# Mutating a minibinder against a Heyndrickxia UTRA domain

The target is a UbiC transcription regulator-associated (UTRA) domain-containing protein from Heyndrickxia, and the sequence may cover just one domain of it. The site is a set of exposed β-strands and their neighboring loops, approached by a 63-residue minibinder.

Target sequence: MGEEAYIVRQIGEFSFIADLDFAKEHSVKYEILRKNVQECNRYISKILEIPLASKIFYLERVRYVEEQPRAIEKIYIDYKKVPGIEEMDFNHEPLFLILKREFGLEILQTDEEILIVNANEKEKQLLNLPDDAEVLMLKETILIQNHEPLQYTEIISDPDFYRFKSEMNLR

Starting binder: MKLLSDETYPLKHGTARVRVEEDDDGVRHFKVRRRLSEPGALFPGGVEIVVTPERVAITPVFP

Backbone model:
């Protein structure tokens, strides 16, 4: 039985509740890999329902839990809704709290897609994973009041730390 | 994509819809839509989603 060897965490809370509670009981820190304002491509344009080449805020970071790298987060936010966000502290505060406090944005809905894929070389290096590692991939779109898309997030996570248990009638 | 399951579950302050689909490569995609009962509902806690071949379980996690 492998369940006792797993740490089960909530991927897909993407932080508006779980990060607050988790950070109180565990050491959670981030290493910022990239942070900039850029123009969105067609893929992001369609997800966020904004014109092609619209400004977005891009944040790429590694999440450390108890001093171990556990997830890689890539975050895309419609910049028109968050002017000046690039000046905020993303190392020590949950992103949803920054969004609410600084911009008055409130999450209404999340759409998430979770799957297991083979880790690429960069992911294995960043997360200290073995050569044959699989990772948990989360793709998430956040909608705010009036069902407007605000944020798209991709999270690659260490499945030995972030387990997704499946109990589903698939017959 | 082949639809394997589509269920909606109540949460303390909203709903969660969980769909399981299988792509042409046999990879399962767990698609979750969580809608809060009102925008900006802030809770101490969250949810853990457990998906099995028999059922879907969502466990609230509270401080």
């Amino acid at each position: 039985m492998g369940e006792e060897a797993y740490i089960v965490r909530q991927i897909g809370e993407f932080s508006f509740i779980a990060d607050l509670d988790f950070a109180k009981e565990h050491s959670v820190k981030y290493e910022i890999l990239r942070k900039n304002v850029q123009e969105c491509n067609r893929y992001i344009s369609k997800i966020l329902e904004i014109p092609l080449a619209s400004k977005i805020f891009y944040l790429e970071r590694v999440r450390y839990v108890e001093e171990q790298p556990r997830a890689i987060e890539k975050i895309y936010i419609d910049y028109k809704k968050v002017p000046g966000i690039e000046e905020m502290d993303f190392n020590h505060e949950p992103l949803f709290l920054i969004l609410k406090r600084e911009f008055g944005l409130e999450i209404l809905q999340t759409d998430e897609e979770i799957l297991i894929v083979n880790a690429n070389e960069k992911e294995k290096q960043l997360l200290n994973l073995p050569d044959d590692a699989e990772v948990l991939m989360l793709k998430e779109t956040i909608l705010i009041q009036n069902h407007e898309p605000l944020q798209y997030t991709e999270i690659i996570s260490d499945p030995d730390f972030y387990r997704f248990k499946s109990e589903m009638n698939l017959r | 994509m082949k639809l394997l399951s589509d269920e909606t579950y109540p949460l303390k302050h909203g709903t969660a819809r969980v769909r399981v689909e299988e792509d042409d490569d046999g990879v399962r995609h767990f698609k979750v839509r969580r809608r809060l009962s009102e925008p900006g509902a802030l809770f101490p806690g969250g949810v853990e989603i457990v998906v099995t071949p028999e059922r879907v379980a969502i466990t609230p996690v509270f401080p």

At the start, the binder's third strand pairs backbone to backbone with the target strand running from Leu108 to Ile114. All structures and binding effects here come from computation, not from measurement.

Every mutation is in the binder. Each trial is built on and compared with the reference, the best design up to that point.

## 1. Arg33Asn + Leu36Arg

Both positions are on strand 3. Arg33 forms a salt bridge with target Asp111 and touches target Gln109, while Leu36 rests against target Leu108 and pairs with its backbone.

The variant is predicted to bind worse and is dropped. It cannot be placed reliably on the target. Losing a charge pair could be responsible, as could putting a charge beside a hydrophobic residue.

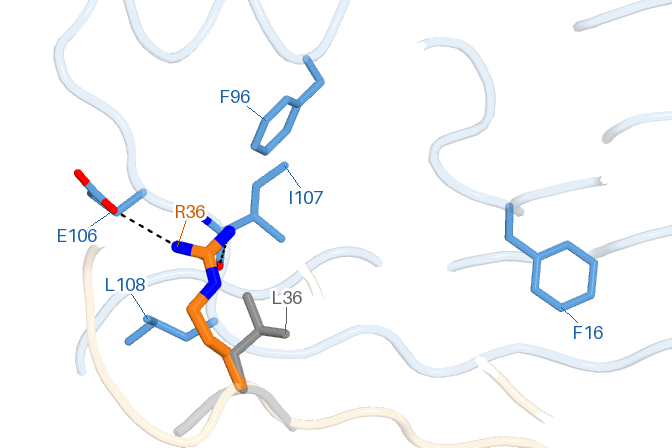
Leu36Arg near target Glu106, Ile107 and Leu108, with the old side chain gray, the new one orange and target residues blue. These views use one predicted model apiece and draw its polar contacts as dashes; some don't hold up in repeat predictions, and the text doesn't count them.

## 2. Pro53Val

Pro53 sits in a loop and has no consistent contact with the target.

The mutation is predicted to be tolerated, with no real gain, so the reference stands. Valine finds no steady partner either, which may explain the indifference, although the binder moves and its Phe43 reaches target Glu13.

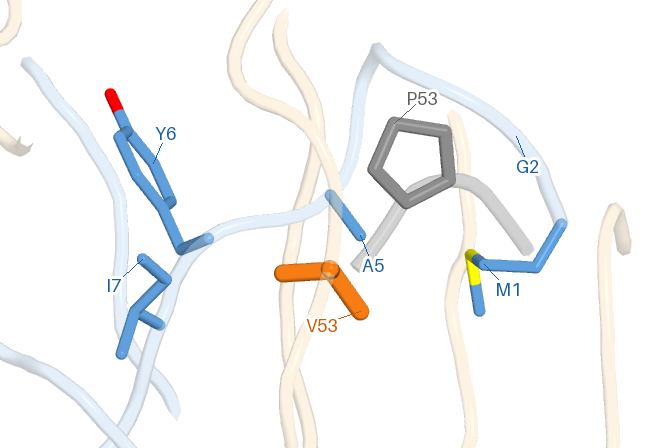
Pro53Val with target Met1, Ala5, Tyr6 and Ile7, the old binder superimposed on the new pose.

## 3. Arg35Gln + Glu54Asn

Arg35, on strand 3, touches and hydrogen-bonds to target Gln109 and His147. Glu54 is a loop residue without a regular partner.

This variant is predicted to bind about as well as the reference and is not kept. In a shifted pose, Gln35 still touches target Gln109 and bonds to target His147, while Asn54 stays unengaged. A neutral polar side chain seems able to do much of the arginine's job.

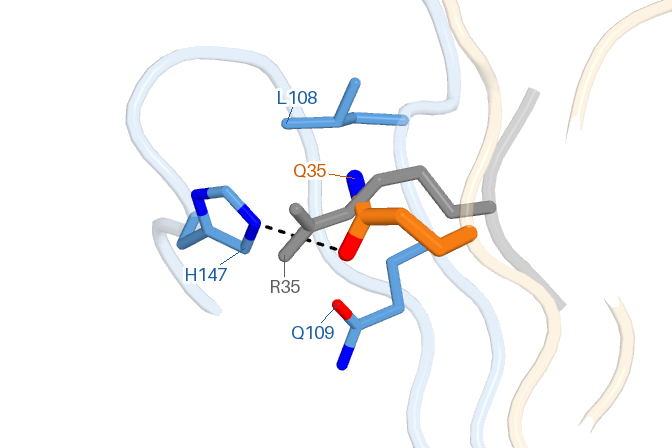
Arg35Gln beside target Leu108, Gln109 and His147.

## 4. Phe30Tyr

Phe30, on strand 3, lies against target Ile114 and shares a backbone hydrogen bond with it.

Adding the hydroxyl is predicted to strengthen binding, and this becomes the reference. Tyr30 keeps the same contacts, but the binder resettles: its Phe43, Val50 and Val51 meet target Met168, Arg163 and Leu136, respectively. Binder Arg35 loses its bond to target His147, and binder Glu48 leaves target Val8. No partner for the hydroxyl appears, so the benefit may lie in the new seating.

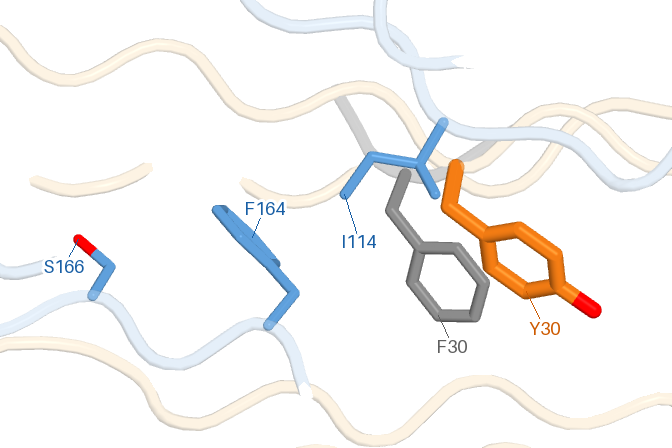
Phe30Tyr with target Ile114, Phe164 and Ser166.

## 5. Arg34Phe + Glu48Arg

Arg34, on strand 3, pairs with the backbone of target Thr110, bridges to target Glu112, bonds to target Ser166 and touches target Ile11 and Met168. Glu48, on strand 4, bridges to target Arg163 and contacts target Lys165.

By the model, the variant is far less likely to bind, and it is discarded. No dependable pose emerges. Both salt bridges become impossible, and Arg48 would face positive target residues, so repulsion is one plausible cause.

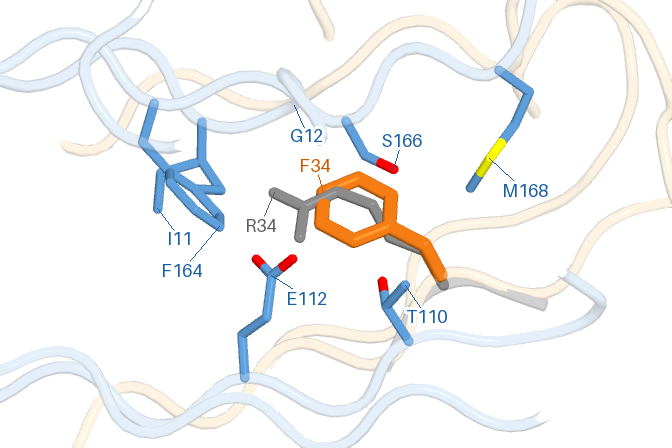
Arg34Phe among target Ile11, Thr110, Glu112, Ser166 and Met168.

## 6. Tyr30Leu

Tyr30 contacts target Ile114 through both packing and backbone pairing.

Leucine is predicted to be damaging, so tyrosine stays. The complex is too uncertain to read contacts from. Since this mutation is made alone, it suggests that the position needs more than hydrophobicity, perhaps the breadth of a ring.

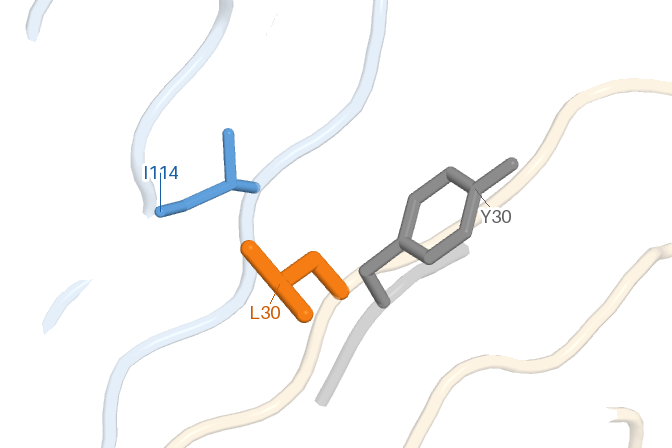
Tyr30Leu next to target Ile114.

## 7. Leu42Glu + Phe43Asp

These hydrophobic loop residues lean on the target's tail, Leu42 on Leu170 and Phe43 on Met168.

The double mutant is expected to be a stronger binder and takes over as the reference. Glu42 has no lasting contact, Asp43 only grazes target Met168 and Asn169, and binder Pro53 leaves target Ile116. The contacts do not explain the gain, though acidic residues may simply suit a loop exposed to water.

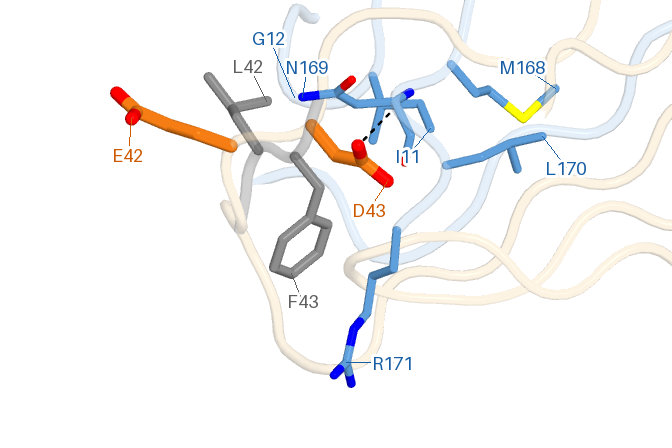
Leu42Glu + Phe43Asp near target Met168, Asn169, Leu170 and Arg171.

## 8. Arg33Gly + Glu38Ser

Arg33 still bridges to target Asp111 and touches target Gln109. Glu38, in a loop, brushes target Ile107 and Leu108.

The pair is predicted to weaken binding severely and is set aside. The binder has no well-defined placement. Arg33Gly is the likelier cause, since it removes a salt bridge and glycine tends to destabilize strands, but it is not tested alone.

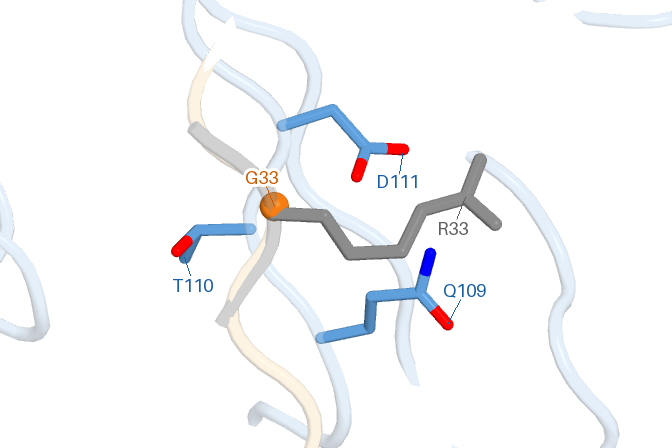
Arg33Gly opposite target Gln109, Thr110 and Asp111.

## 9. Asp43Trp

Asp43 makes only glancing contact with target Met168 and Asn169.

With tryptophan the design is predicted to bind worse, so aspartate remains. The indole lies against target Gly12 instead. A bulky ring may fit poorly beside the target's tail, which would agree with the earlier result on replacing Phe43.

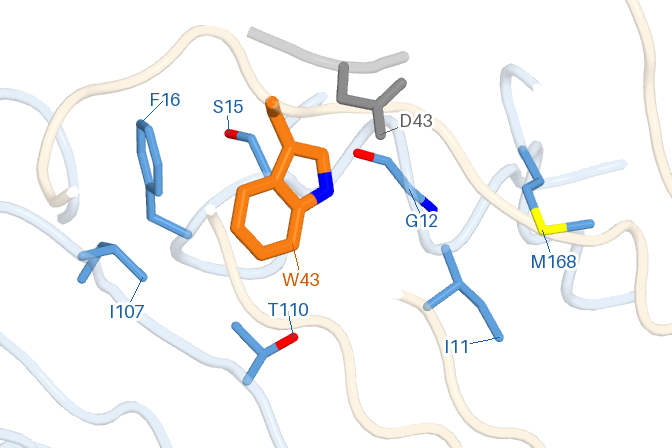
Asp43Trp with target Ile11, Gly12 and Met168.

## 10. Arg34Ile + Pro44Asp

In this reference, Arg34 touches target Ile11 and Met168 and pairs with the backbone of target Thr110, but shows no salt bridge. Pro44, in the loop, skims target Glu167, Met168 and Asn169.

Together the mutations are predicted to be advantageous, and both carry forward. Ile34 retains the target Ile11 and Thr110 contacts, while Asp44 lightly touches target Met168 and Leu170. Isoleucine favors strands and plausibly suits these nonpolar neighbors, although its share of the gain is unknown.

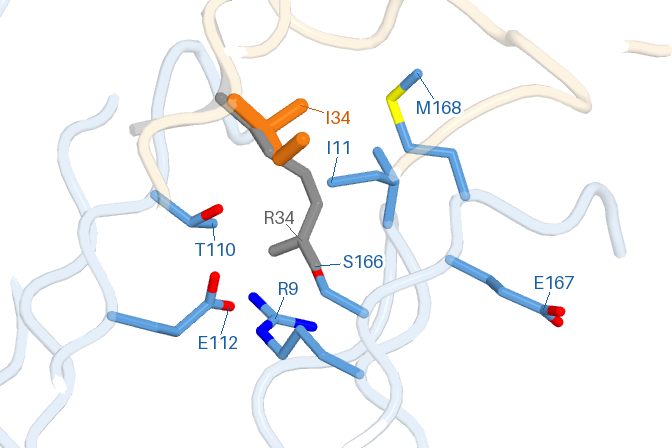
Arg34Ile surrounded by target Ile11, Thr110, Glu112 and Met168.

## 11. Leu11Tyr + Arg35Gln

Leu11, on strand 1, has no stable target contact. Arg35 touches and hydrogen-bonds to target Gln109.

The model makes this variant more likely to bind, and it is the new reference. Gln35 sits loosely near target Leu108, Gln109 and His147. As the binder repositions, its Tyr11, Leu36 and Asp43 all reach target Ile11, and its Leu36 also meets target Gly12. Arg35Gln was part of a neutral pair in trial 3, so the tyrosine's longer reach may matter more, though the background differs.

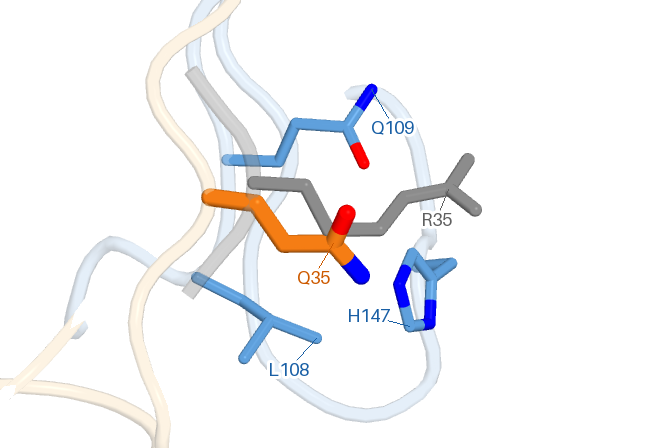
Arg35Gln alongside target Leu108, Gln109 and His147.

## 12. Lys31Tyr + Val32Lys

On strand 3, Lys31 lies against target Glu113 and Val32 pairs with the backbone of target Glu112.

The result is expected to be a much weaker binder and is not adopted. Yet Tyr31 hydrogen-bonds to target Glu113, Lys32 bridges to target Glu112, and strand 4 gains contacts. The pose changes, costing contacts from binder Tyr11, His29 and Leu36 to target Ile11, Glu113 and Gly12, respectively. The new polar bonds may not repay that disturbance or the loss of a strand-favoring valine.

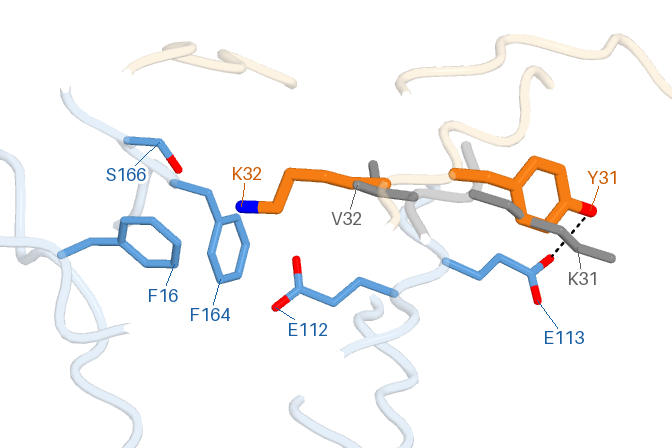
Lys31Tyr + Val32Lys facing target Glu112 and Glu113.

## 13. Glu48Pro + Ile58Met

Glu48 now contacts target Tyr6, while Ile58, on strand 5, has no persistent partner.

These mutations are predicted to be highly damaging, and the reference is unchanged. Pro48 just brushes target Ser166, and Met58 stays unengaged. The binder shifts, with its Tyr11 and Leu36 leaving target Ile11. Proline lacks a backbone NH and may distort strand 4.

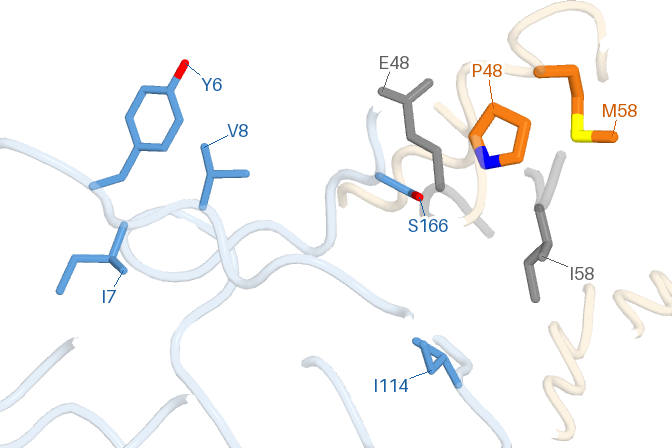
Glu48Pro + Ile58Met with target Tyr6, Val8, Ile114 and Ser166.

## 14. Val20Ile + Val61Ile

Neither Val20, on strand 2, nor Val61, on strand 5, touches the target consistently.

The variant is predicted to bind better and becomes the reference. Ile20 remains off the interface, and Ile61 only skims target Lys165 and Glu167. In the adjusted pose, binder Tyr11, Ile34 and Leu36 gather around target Met168, with Tyr11 and Leu36 giving up target Ile11. The effect looks indirect, perhaps through packing within the binder.

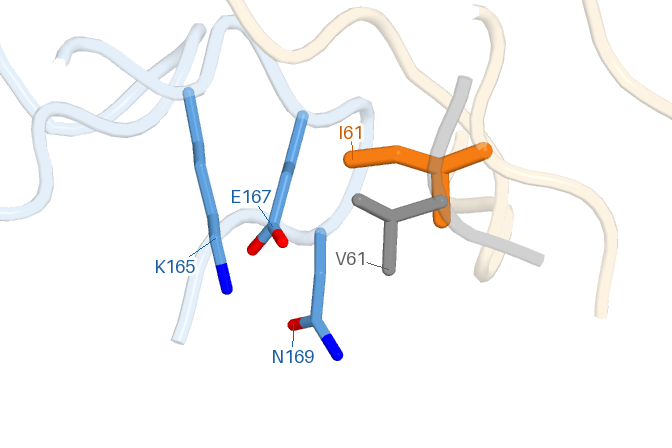
Val61Ile near target Lys165, Glu167 and Asn169.

## 15. Tyr30Met + Pro53Ile

Tyr30 holds its place on target Ile114. Pro53 now nestles against target Ile116, Glu134 and Pro159.

A large weakening of binding is predicted, so neither mutation is kept. Met30 retains target Ile114 and adds target Phe164, but the binder moves, Ile53 ends up at target Ser166, and the cluster around target Met168 disperses. Either ring could be important. Proline may matter more than in trial 2, when it had no steady partner.

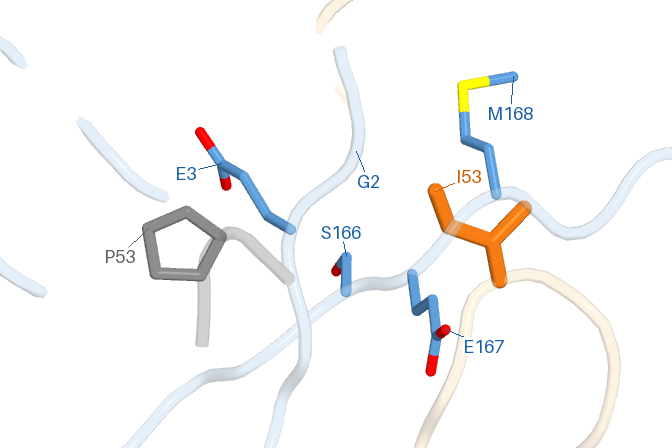
Pro53Ile with target Ser166, Glu167 and Met168, the old binder superimposed on the new pose.

## 16. Arg33Leu + Pro53Leu

Arg33 bridges to target Asp111 and touches target Gln109, and Pro53 contacts target Ile116, Glu134 and Pro159.

This variant is predicted to bind far worse and is dropped. Its position on the target is unresolved. As with the other Arg33 replacements, the lost salt bridge is a reasonable suspect, but the change at Pro53 could contribute too.

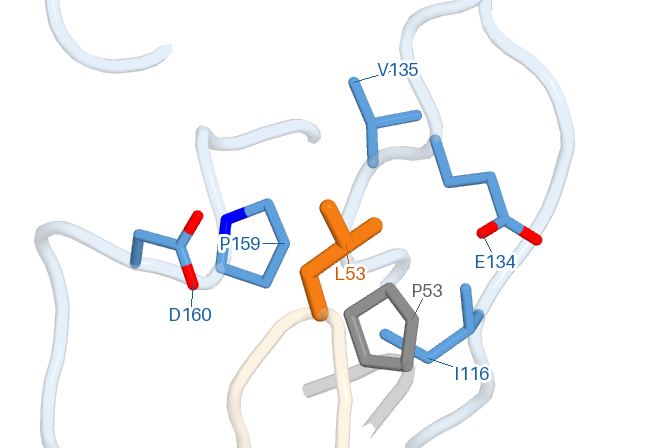
Pro53Leu near target Ile116, Glu134 and Pro159, the variant superimposed on the earlier design's pose.

## 17. Asp43His + Ile61His

Asp43 now touches target Met168 and forms a backbone hydrogen bond with it. Ile61 is at the fringe of target Lys165 and Glu167.

The histidines make binding less likely, by the model, and the reference holds. His43 lies against target Gly12, as tryptophan did, His61 has no steady partner, and binder Leu36 loses target Met168. A ring at position 43 may draw the loop away from the target's tail.

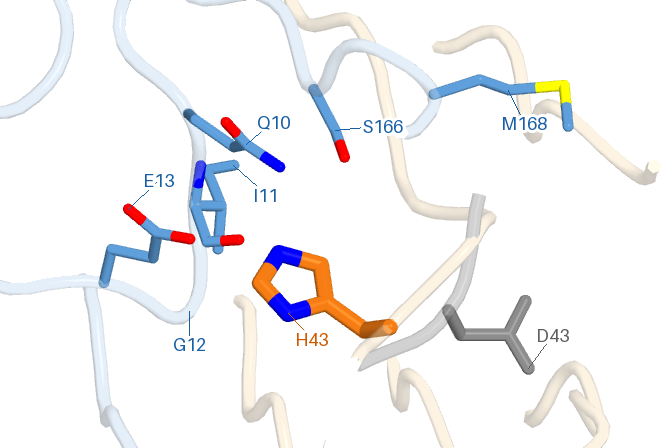
Asp43His with target Ile11, Gly12 and Met168.

## 18. Tyr30Leu + Ile61Asn

Tyr30 sits on target Ile114, and Ile61 lightly contacts target Lys165 and Glu167.

The combination is expected to give a far weaker binder and is not retained. Leu30 preserves the target Ile114 contacts, and Asn61 grazes target Met168. However, the binder shifts: its Ile49 meets target Ile11, while its Ile34, Leu36 and Asp43 lose their contacts with target Met168. With trial 6, this suggests that position 30 helps set the binder's overall seating, though Asn61 may add to the harm.

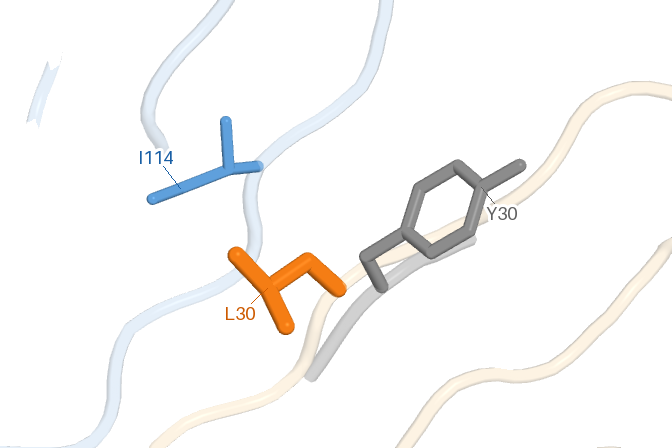
Tyr30Leu against target Ile114.

## 19. Tyr11Leu + Asp43Ala

Both binder residues touch target Met168, and Asp43 also bonds to its backbone.

The pair is predicted to weaken binding and is left out. Leu11 has no regular contact, Ala43 merely brushes target Asn169, and binder Ile34 and Leu36 also lose target Met168. The contacts around this methionine seem to depend on one another.

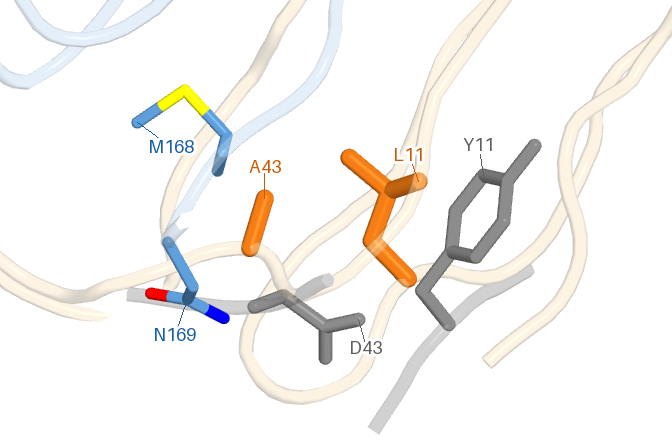
Tyr11Leu + Asp43Ala near target Met168 and Asn169.

## The final design

The best design comes from trial 14 and is predicted to bind far better than the start, with a confidently modelled interface. It carries Leu11Tyr + Val20Ile + Phe30Tyr + Arg34Ile + Arg35Gln + Leu42Glu + Phe43Asp + Pro44Asp + Val61Ile.

Final binder: MKLLSDETYPYKHGTARVRIEEDDDGVRHYKVRIQLSEPGAEDDGGVEIVVTPERVAITPIFP

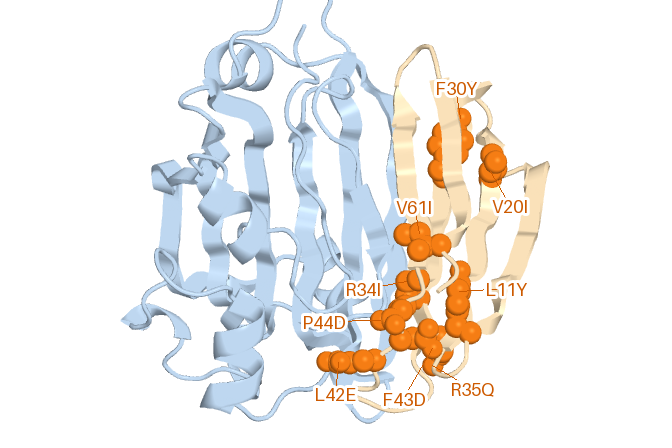
The whole final complex, with the target pale blue, the binder pale orange and side chains that differ from the start as orange spheres.

## What this target wants

The predictions favor a binder that pairs with two target strands. Binder Tyr30, Val32, Ile34 and Leu36 bond to the backbones of target Ile114, Glu112, Thr110 and Leu108, while binder Val47 and Ile49 pair with target Ser166 and Phe164.

On strand 3, the favored side chains are tyrosine at 30, arginine at 33 opposite target Asp111, and hydrophobic residues at 34 and 36. Position 35 accepts a polar glutamine facing target His147. Binder Tyr11, Ile34, Leu36 and Asp43 surround target Met168, with the loop at 42 to 44 acidic in the best design. Binder Ile49, Val51 and Pro53 cover the nonpolar patch at target Ile114 and Ile116.

The predictions argue against leucine at binder position 30 and tryptophan at 43. From paired mutations only, they also discourage replacing Arg33 or the engaged Pro53, putting proline or arginine at 48, and trading Lys31 and Val32 for extra polar bonds at the expense of the overall fit.